Side-chain swaps in a nanobody designed against a RelE/ParE family toxin

A tryptophan on a strand stands out in the otherwise helical binding site of this target, a type II toxin-antitoxin system RelE/ParE family toxin from Parabacteroides. The helices contribute tyrosines, smaller nonpolar side chains and acidic groups. The binder is a 117-residue nanobody (VHH). Nothing here is measured experimentally: both the structures and the effects on binding are computational predictions.

Target sequence: MDEIRIKWLPKAVGHIDDHCAFLAEKNEKAAYELYITLVKSADIFYTFPQAGPVEPLLADMPECFRSLVVNGHYKLVYTVKECLIEIHAVWDCRQDTLRLKQVLER

Starting nanobody: QVQLQESGGGLVQPGGSLRLSCAASGFTIFFRDMRWYRQAPGEEREFVAFIRSGDGSTNYADSVKGRFTISRDNGKNTLYLQMNSLKPEDTAVYFCVATQPRIFESWGQGTQVTVSS

Computed backbone of the complex, before any changes:
Amino acid sequence: MDEIRIKWLPKAVGHIDDHCAFLAEKNEKAAYELYITLVKSADIFYTFPQAGPVEPLLADMPECFRSLVVNGHYKLVYTVKECLIEIHAVWDCRQDTLRLKQVLER
Amino acid sequence: QVQLQESGGGLVQPGGSLRLSCAASGFTIFFRDMRWYRQAPGEEREFVAFIRSGDGSTNYADSVKGRFTISRDNGKNTLYLQMNSLKPEDTAVYFCVATQPRIFESWGQGTQVTVSS
């Protein structure tokens, strides 16, 4: 039986860095805590790959993106293909959905 | 791309000092565990120093405690290793390493330090 694997795509890592870097200019401890929270939130996928529902705002895209809300207003946007989970974006829910689609298509 | 570039190596006499630099691009070092390793010819890579993501707590190999200091400048996105009281056994290629558990591990190309009379 193949083991679950989680792959963070480079752009998703960049999204975490950007969200946290903005906060770090004001509060380095809070930025670090946010960073840890966002990264560790994906651990649930080892047990529950479908923990995040299929994202209705991306339903017209063929990849079948799922999203998991973390820390109240961030989403991990990801796909599940067999035993491979790919994290494509870490999205601030307060931003426009059209922009999210553009980021995912890049 | 994630990249690390070391500099500051060279030839120095025993008892001398050097400061190594490691410039990071493509990621922010504040959020990564950062390490220095070294490798002498024909030997396995050896841990030297560690600085923890976030709070910046440090740890050192026994062979360098009291002589080496790891530090970072988050504004310049650069890791440092201050090496004092250098000994011939410190001769090695020194590598900068960034790790994010579950995500990536990145190694620099290395910089040569030679301690010789």

Residues are numbered sequentially along each chain, not by an antibody scheme. In the starting model, the nanobody's CDR1 loop lies against the target's helical surface, including D17, C20, Y32 and Y35. CDR2 also meets target Y32, while CDR3 reaches target W8, Y35, V39 and D43. Each mutant is made from, and compared with, the parent sequence, meaning the highest-ranked design at that point.

1. The double swap Q100S/P101D in CDR3 leaves predicted affinity about the same. Q100 rests against target Y35, and serine replaces that contact with a hydrogen bond to the same tyrosine. Position 101 only grazes target V39, whether as proline or aspartate. Elsewhere, binder T28 loses its backbone hydrogen bond to target D17, so gains and losses may cancel. Neither swap is kept.

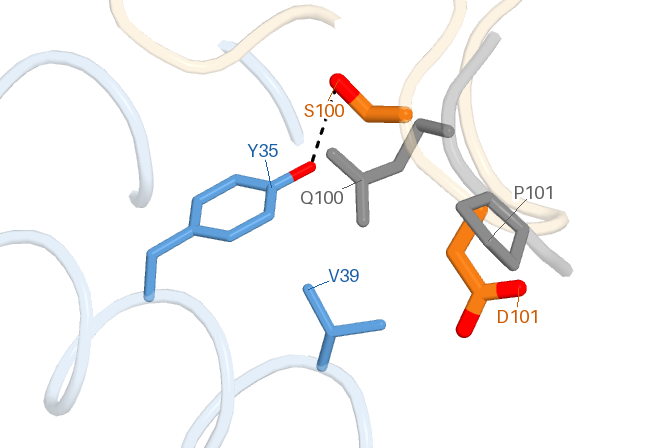
Q100S/P101D near target Y35 and V39, with old side chains in gray, new ones in orange and target residues in blue. Throughout, dashed lines are the polar contacts of just the one model drawn; a bond that most other predictions lack is treated as absent in the text.

2. The R102H mutant ranks about level with the parent sequence. In CDR3, R102 lies against target D43 and forms a salt bridge with it, whereas the shorter, mostly neutral histidine cannot be placed reliably. The salt bridge may be worth little, as is common when water competes for both charges. R102 stays.

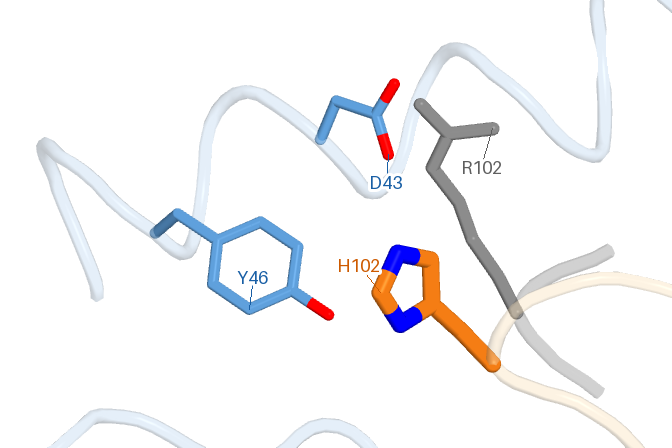
R102H beside target D43 and Y46.

3. Reversing the charge with R102E is also computed to be roughly neutral. Glutamate puts a negative charge close to target D43, turning an attractive pair into a potentially repulsive one. Tolerance of even this change strengthens the inference that the pairing contributes little. The swap is not adopted.

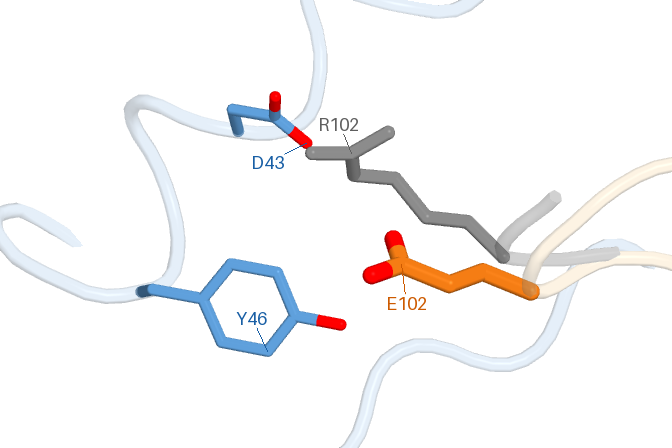
R102E with target D43 and Y46.

4. F30V/F104Y, which alters CDR1 and CDR3 together, is expected to hurt binding. The F30 ring leans on target E28 and Y32, while F104 only brushes target V13. Neither replacement has a well-defined position. Lost packing at position 30 is a plausible cause, but this mutant does not separate the swaps, and both are dropped.

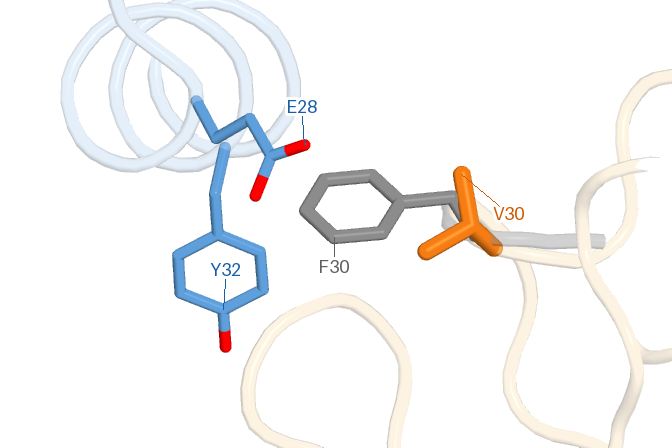
The F30V swap near target E28 and Y32.

5. With F31V in CDR1, predicted affinity is lower. F31 nestles among target C20, A31, Y32 and Y35, where small side chains and aromatic rings offer a suitable seat for a flat, nonpolar group. The placement of valine is uncertain, but its short, branched side chain probably cannot fill the same space. The parent sequence keeps F31.

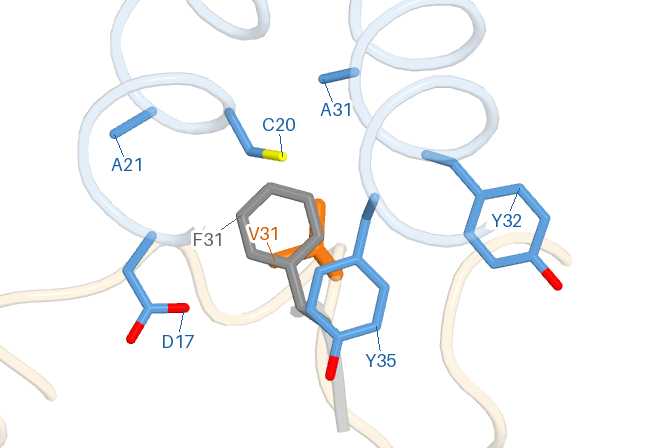
F31V among target D17, C20, A21, A31, Y32 and Y35.

6. S53Q in CDR2 is expected to make little difference. Serine hydrogen-bonds to target Y32, and the model leaves open where the longer glutamine would lie. Either the bond adds little or glutamine compensates in a way the contacts do not reveal. S53 is retained.

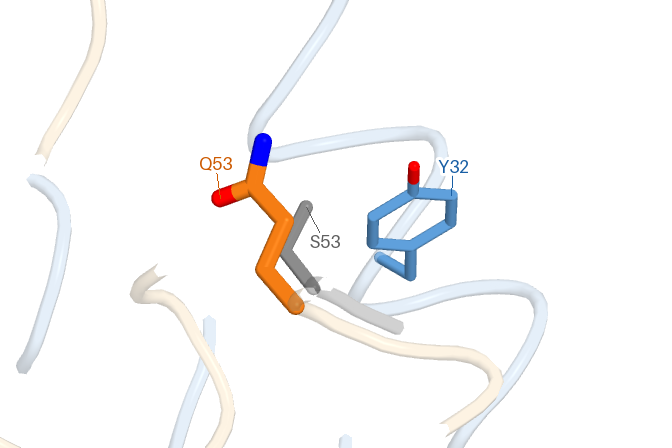
S53Q next to target Y32.

7. The F31H/P101I mutant is expected to be a weaker binder. It gives up the phenyl ring seated against target C20, A31, Y32 and Y35, along with a proline that scarcely reaches target V39. Neither new side chain is placed with confidence. Histidine, smaller and more polar than phenylalanine, may suit that seat poorly, although P101I could share the blame. Both swaps are discarded.

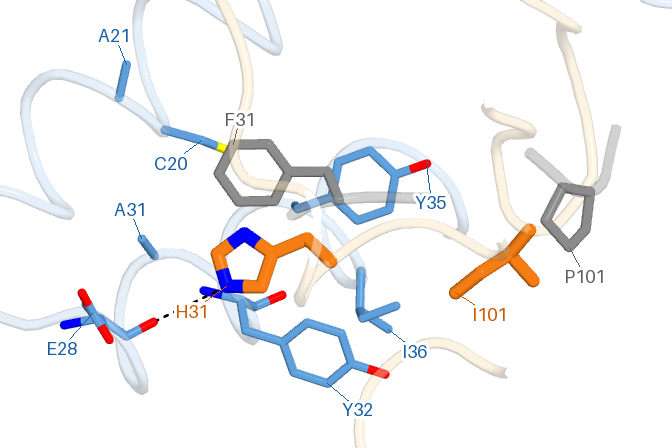
F31H/P101I with target residues including C20, A31, Y32 and Y35.

8. Removing a side chain with F30G is computed to be unfavorable. Glycine has nothing to replace the ring's contacts with target E28 and Y32, and its own position is uncertain. This single swap suggests that bulk at position 30 is useful, although glycine may also loosen CDR1. The parent sequence is unchanged.

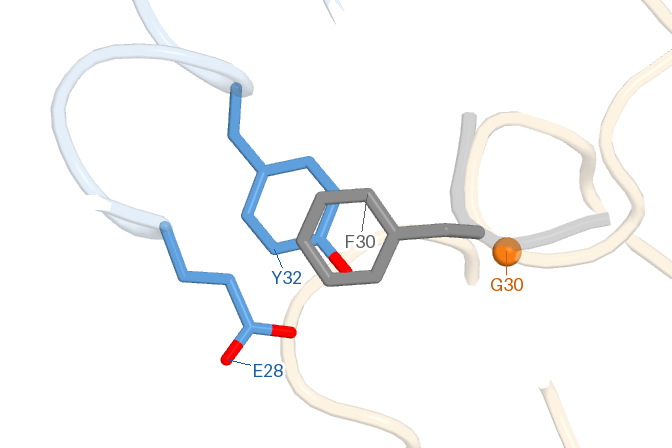
F30G beside target E28 and Y32.

9. S53Y ranks about the same as the parent sequence. The serine that hydrogen-bonds to target Y32 gives way to a large aromatic residue with no clear placement. Since glutamine and tyrosine are both tolerated, position 53 appears to impose few demands on size. The swap is not carried forward.

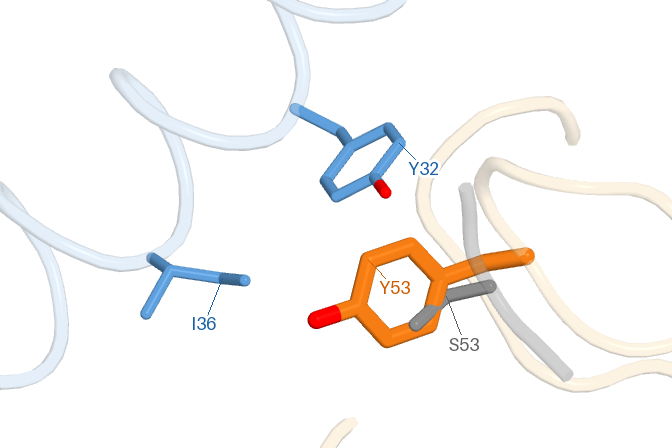
S53Y near target Y32 and I36.

10. The F27Y/F31Y mutant, with a hydroxyl added to each of these CDR1 rings, ranks lower. F27 makes only glancing contact with target D17, while F31 occupies the pocket lined by target C20, A31, Y32 and Y35. Neither new tyrosine settles into a clear position. Burying a hydroxyl without a partner at position 31 could be costly, but an effect of F27Y cannot be excluded. Both phenylalanines stay.

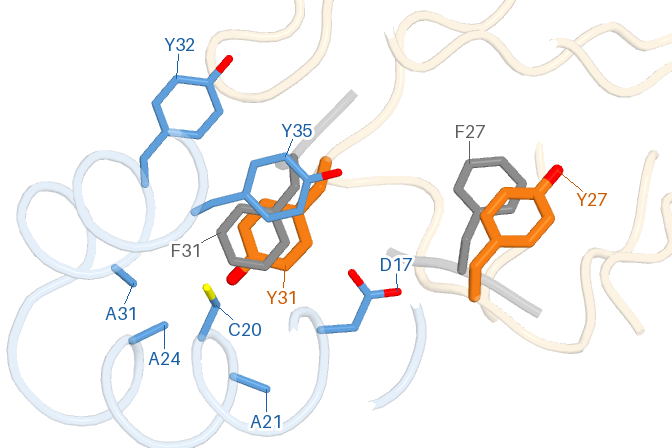
F27Y/F31Y with target residues including D17, C20, A31, Y32 and Y35.

11. Predicted affinity is essentially unchanged by P101L. Where proline only skims target V39, leucine fits against target W8, V13 and V39, a natural match for a nonpolar side chain. However, binder Q100 loses its packing with target Y35, and binder I103 loses its own with target W8 and V39. Leucine seems to gain its contacts at its neighbors' expense, and it is not kept.

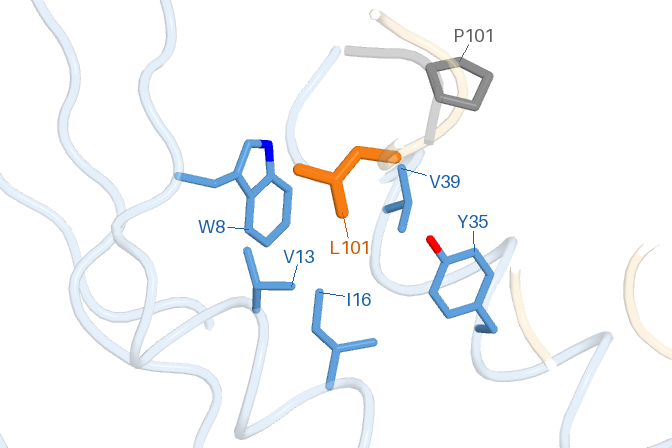
P101L among target W8, V13, I16, Y35 and V39.

12. R32H in CDR1 is expected to give a much stronger binder. Arginine forms a salt bridge with target D17 and a hydrogen bond to target Y35, whereas histidine touches both only lightly, so the contacts do not explain the gain. One possibility is that confining a long, charged side chain and stripping away its water costs more than those bonds repay. This mutant becomes the parent sequence.

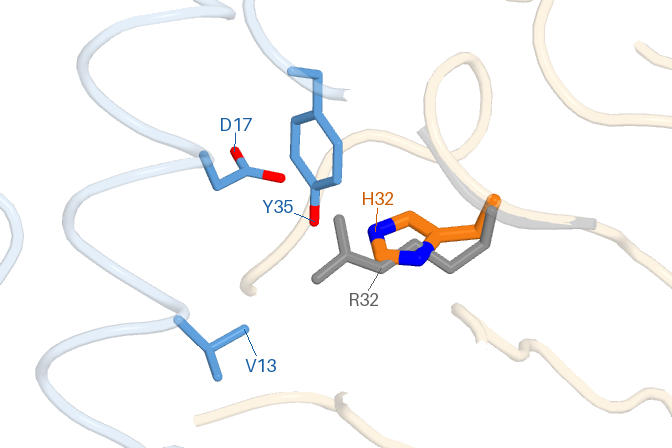
R32H near target V13, D17 and Y35.

13. On the H32 background, F31L/R102H ranks far lower. In this parent sequence, F31 contacts target A21 as well as C20, A31, Y32 and Y35, and binder R102 still pairs with target D43. The model places neither replacement reliably. R102H alone is neutral on the starting background, so suspicion falls on F31L: nonpolar character without the flat ring may not be enough. Neither swap is retained.

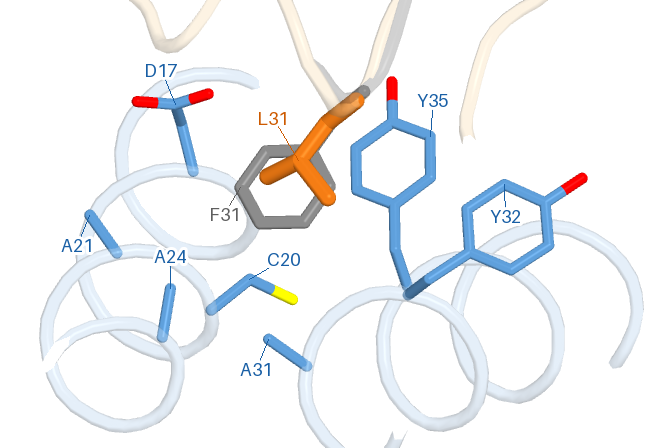
The F31L swap with target residues including C20, A21, A31, Y32 and Y35.

14. F31W/S53A is computed to be strongly unfavorable. Tryptophan brings a larger ring system to the pocket around target C20 and Y35, and alanine removes the hydroxyl that bonds to target Y32. Where either would sit is unresolved. Given the tolerance of position 53 to other swaps, crowding at position 31 is the likelier cause, though it is not tested separately. The parent sequence stands.

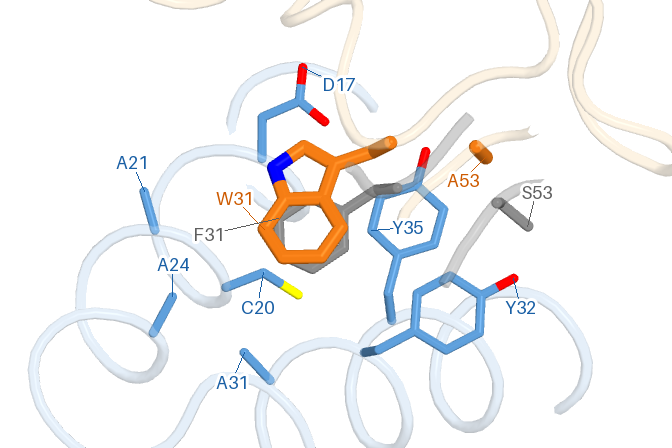
F31W/S53A with target residues including C20, A21, A31, Y32 and Y35.

15. With G54P in CDR2, predicted affinity is higher. Glycine hardly reaches target Y32, but the proline ring rests against it, while binder S53 loses its hydrogen bond to that tyrosine. The added nonpolar contact, perhaps aided by a stiffer loop, appears to outweigh the lost bond. P54 joins H32 in the parent sequence.

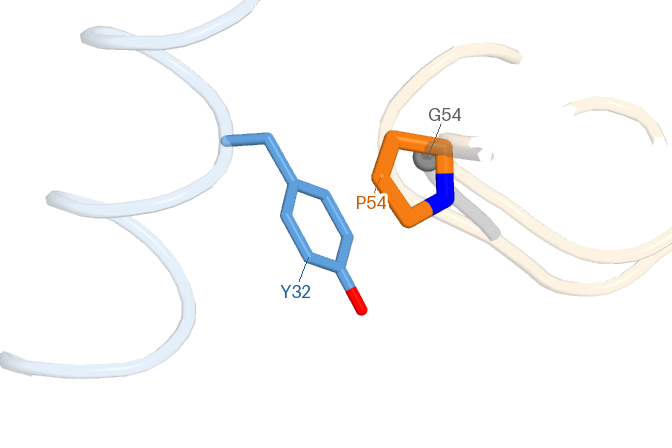
G54P beside target Y32.

16. The pair F30I/R102P is expected to help binding. I30 keeps phenylalanine's contact with target E28 but not that with target Y32, and P102 gives up the salt bridge to target D43 without finding a lasting partner. Elsewhere, binder F31 gains contact with target D17, and binder framework residue N74 forms a hydrogen bond to target E28. Isoleucine may supply bulk that glycine and valine lack while letting the interface resettle, but neither swap can be credited alone. Both are kept.

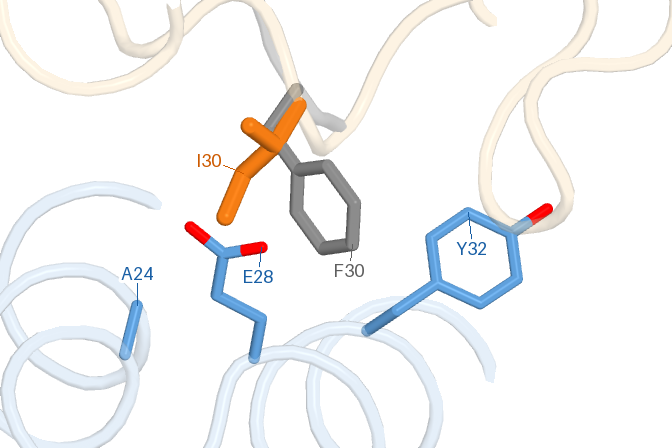
The F30I swap near target A24, E28 and Y32.

The best design overall is F30I/R32H/G54P/R102P. It ranks far higher than the starting nanobody, and its interface is predicted with moderate confidence.

Final nanobody: QVQLQESGGGLVQPGGSLRLSCAASGFTIIFHDMRWYRQAPGEEREFVAFIRSPDGSTNYADSVKGRFTISRDNGKNTLYLQMNSLKPEDTAVYFCVATQPPIFESWGQGTQVTVSS

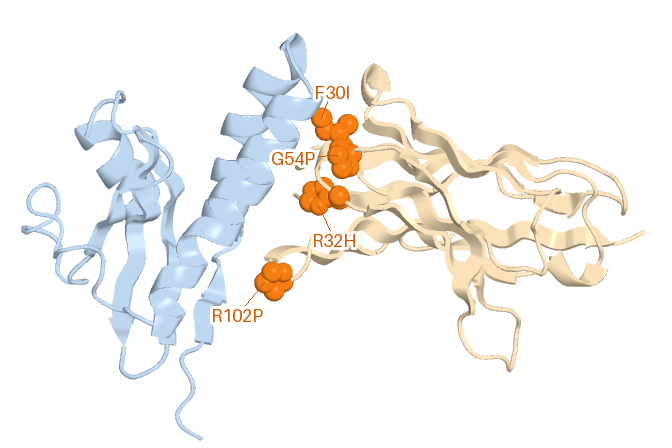
The whole final complex, with the target in pale blue, the binder in pale orange and side chains that differ from the start as orange spheres.

Against this target, the predictions favor an interface built around phenylalanine at binder position 31, seated among target D17, C20, A21, A31, Y32 and Y35. Every mutant that replaces it, whether with valine, leucine, histidine, tyrosine or tryptophan, ranks lower, although only valine is tested alone. Beside it, the predictions prefer histidine to arginine at binder position 32, the swap with the largest computed gain. Position 30 appears to need a sizable nonpolar side chain against target E28, such as phenylalanine or isoleucine.

Around this center, the favored design sets P54 and S53 against target Y32, Q100 against target Y35, and the nonpolar I103 across target W8, V13, Y35 and V39. Hydrogen bonds link binder T28 to target D17 and binder N74 to target E28. The roles of T28, N74 and I103 rest on modelled contacts alone, since none of them is varied.

The predictions argue against changing the size or polarity of F31, and against shrinking position 30 to glycine or, less certainly, valine. They give little reason to preserve the salt bridge to target D43 or the hydrogen bond from binder S53, or to add bulk at position 101 that displaces neighboring contacts. On the whole, they favor well-fitted nonpolar side chains over charge pairing with this target's acidic residues.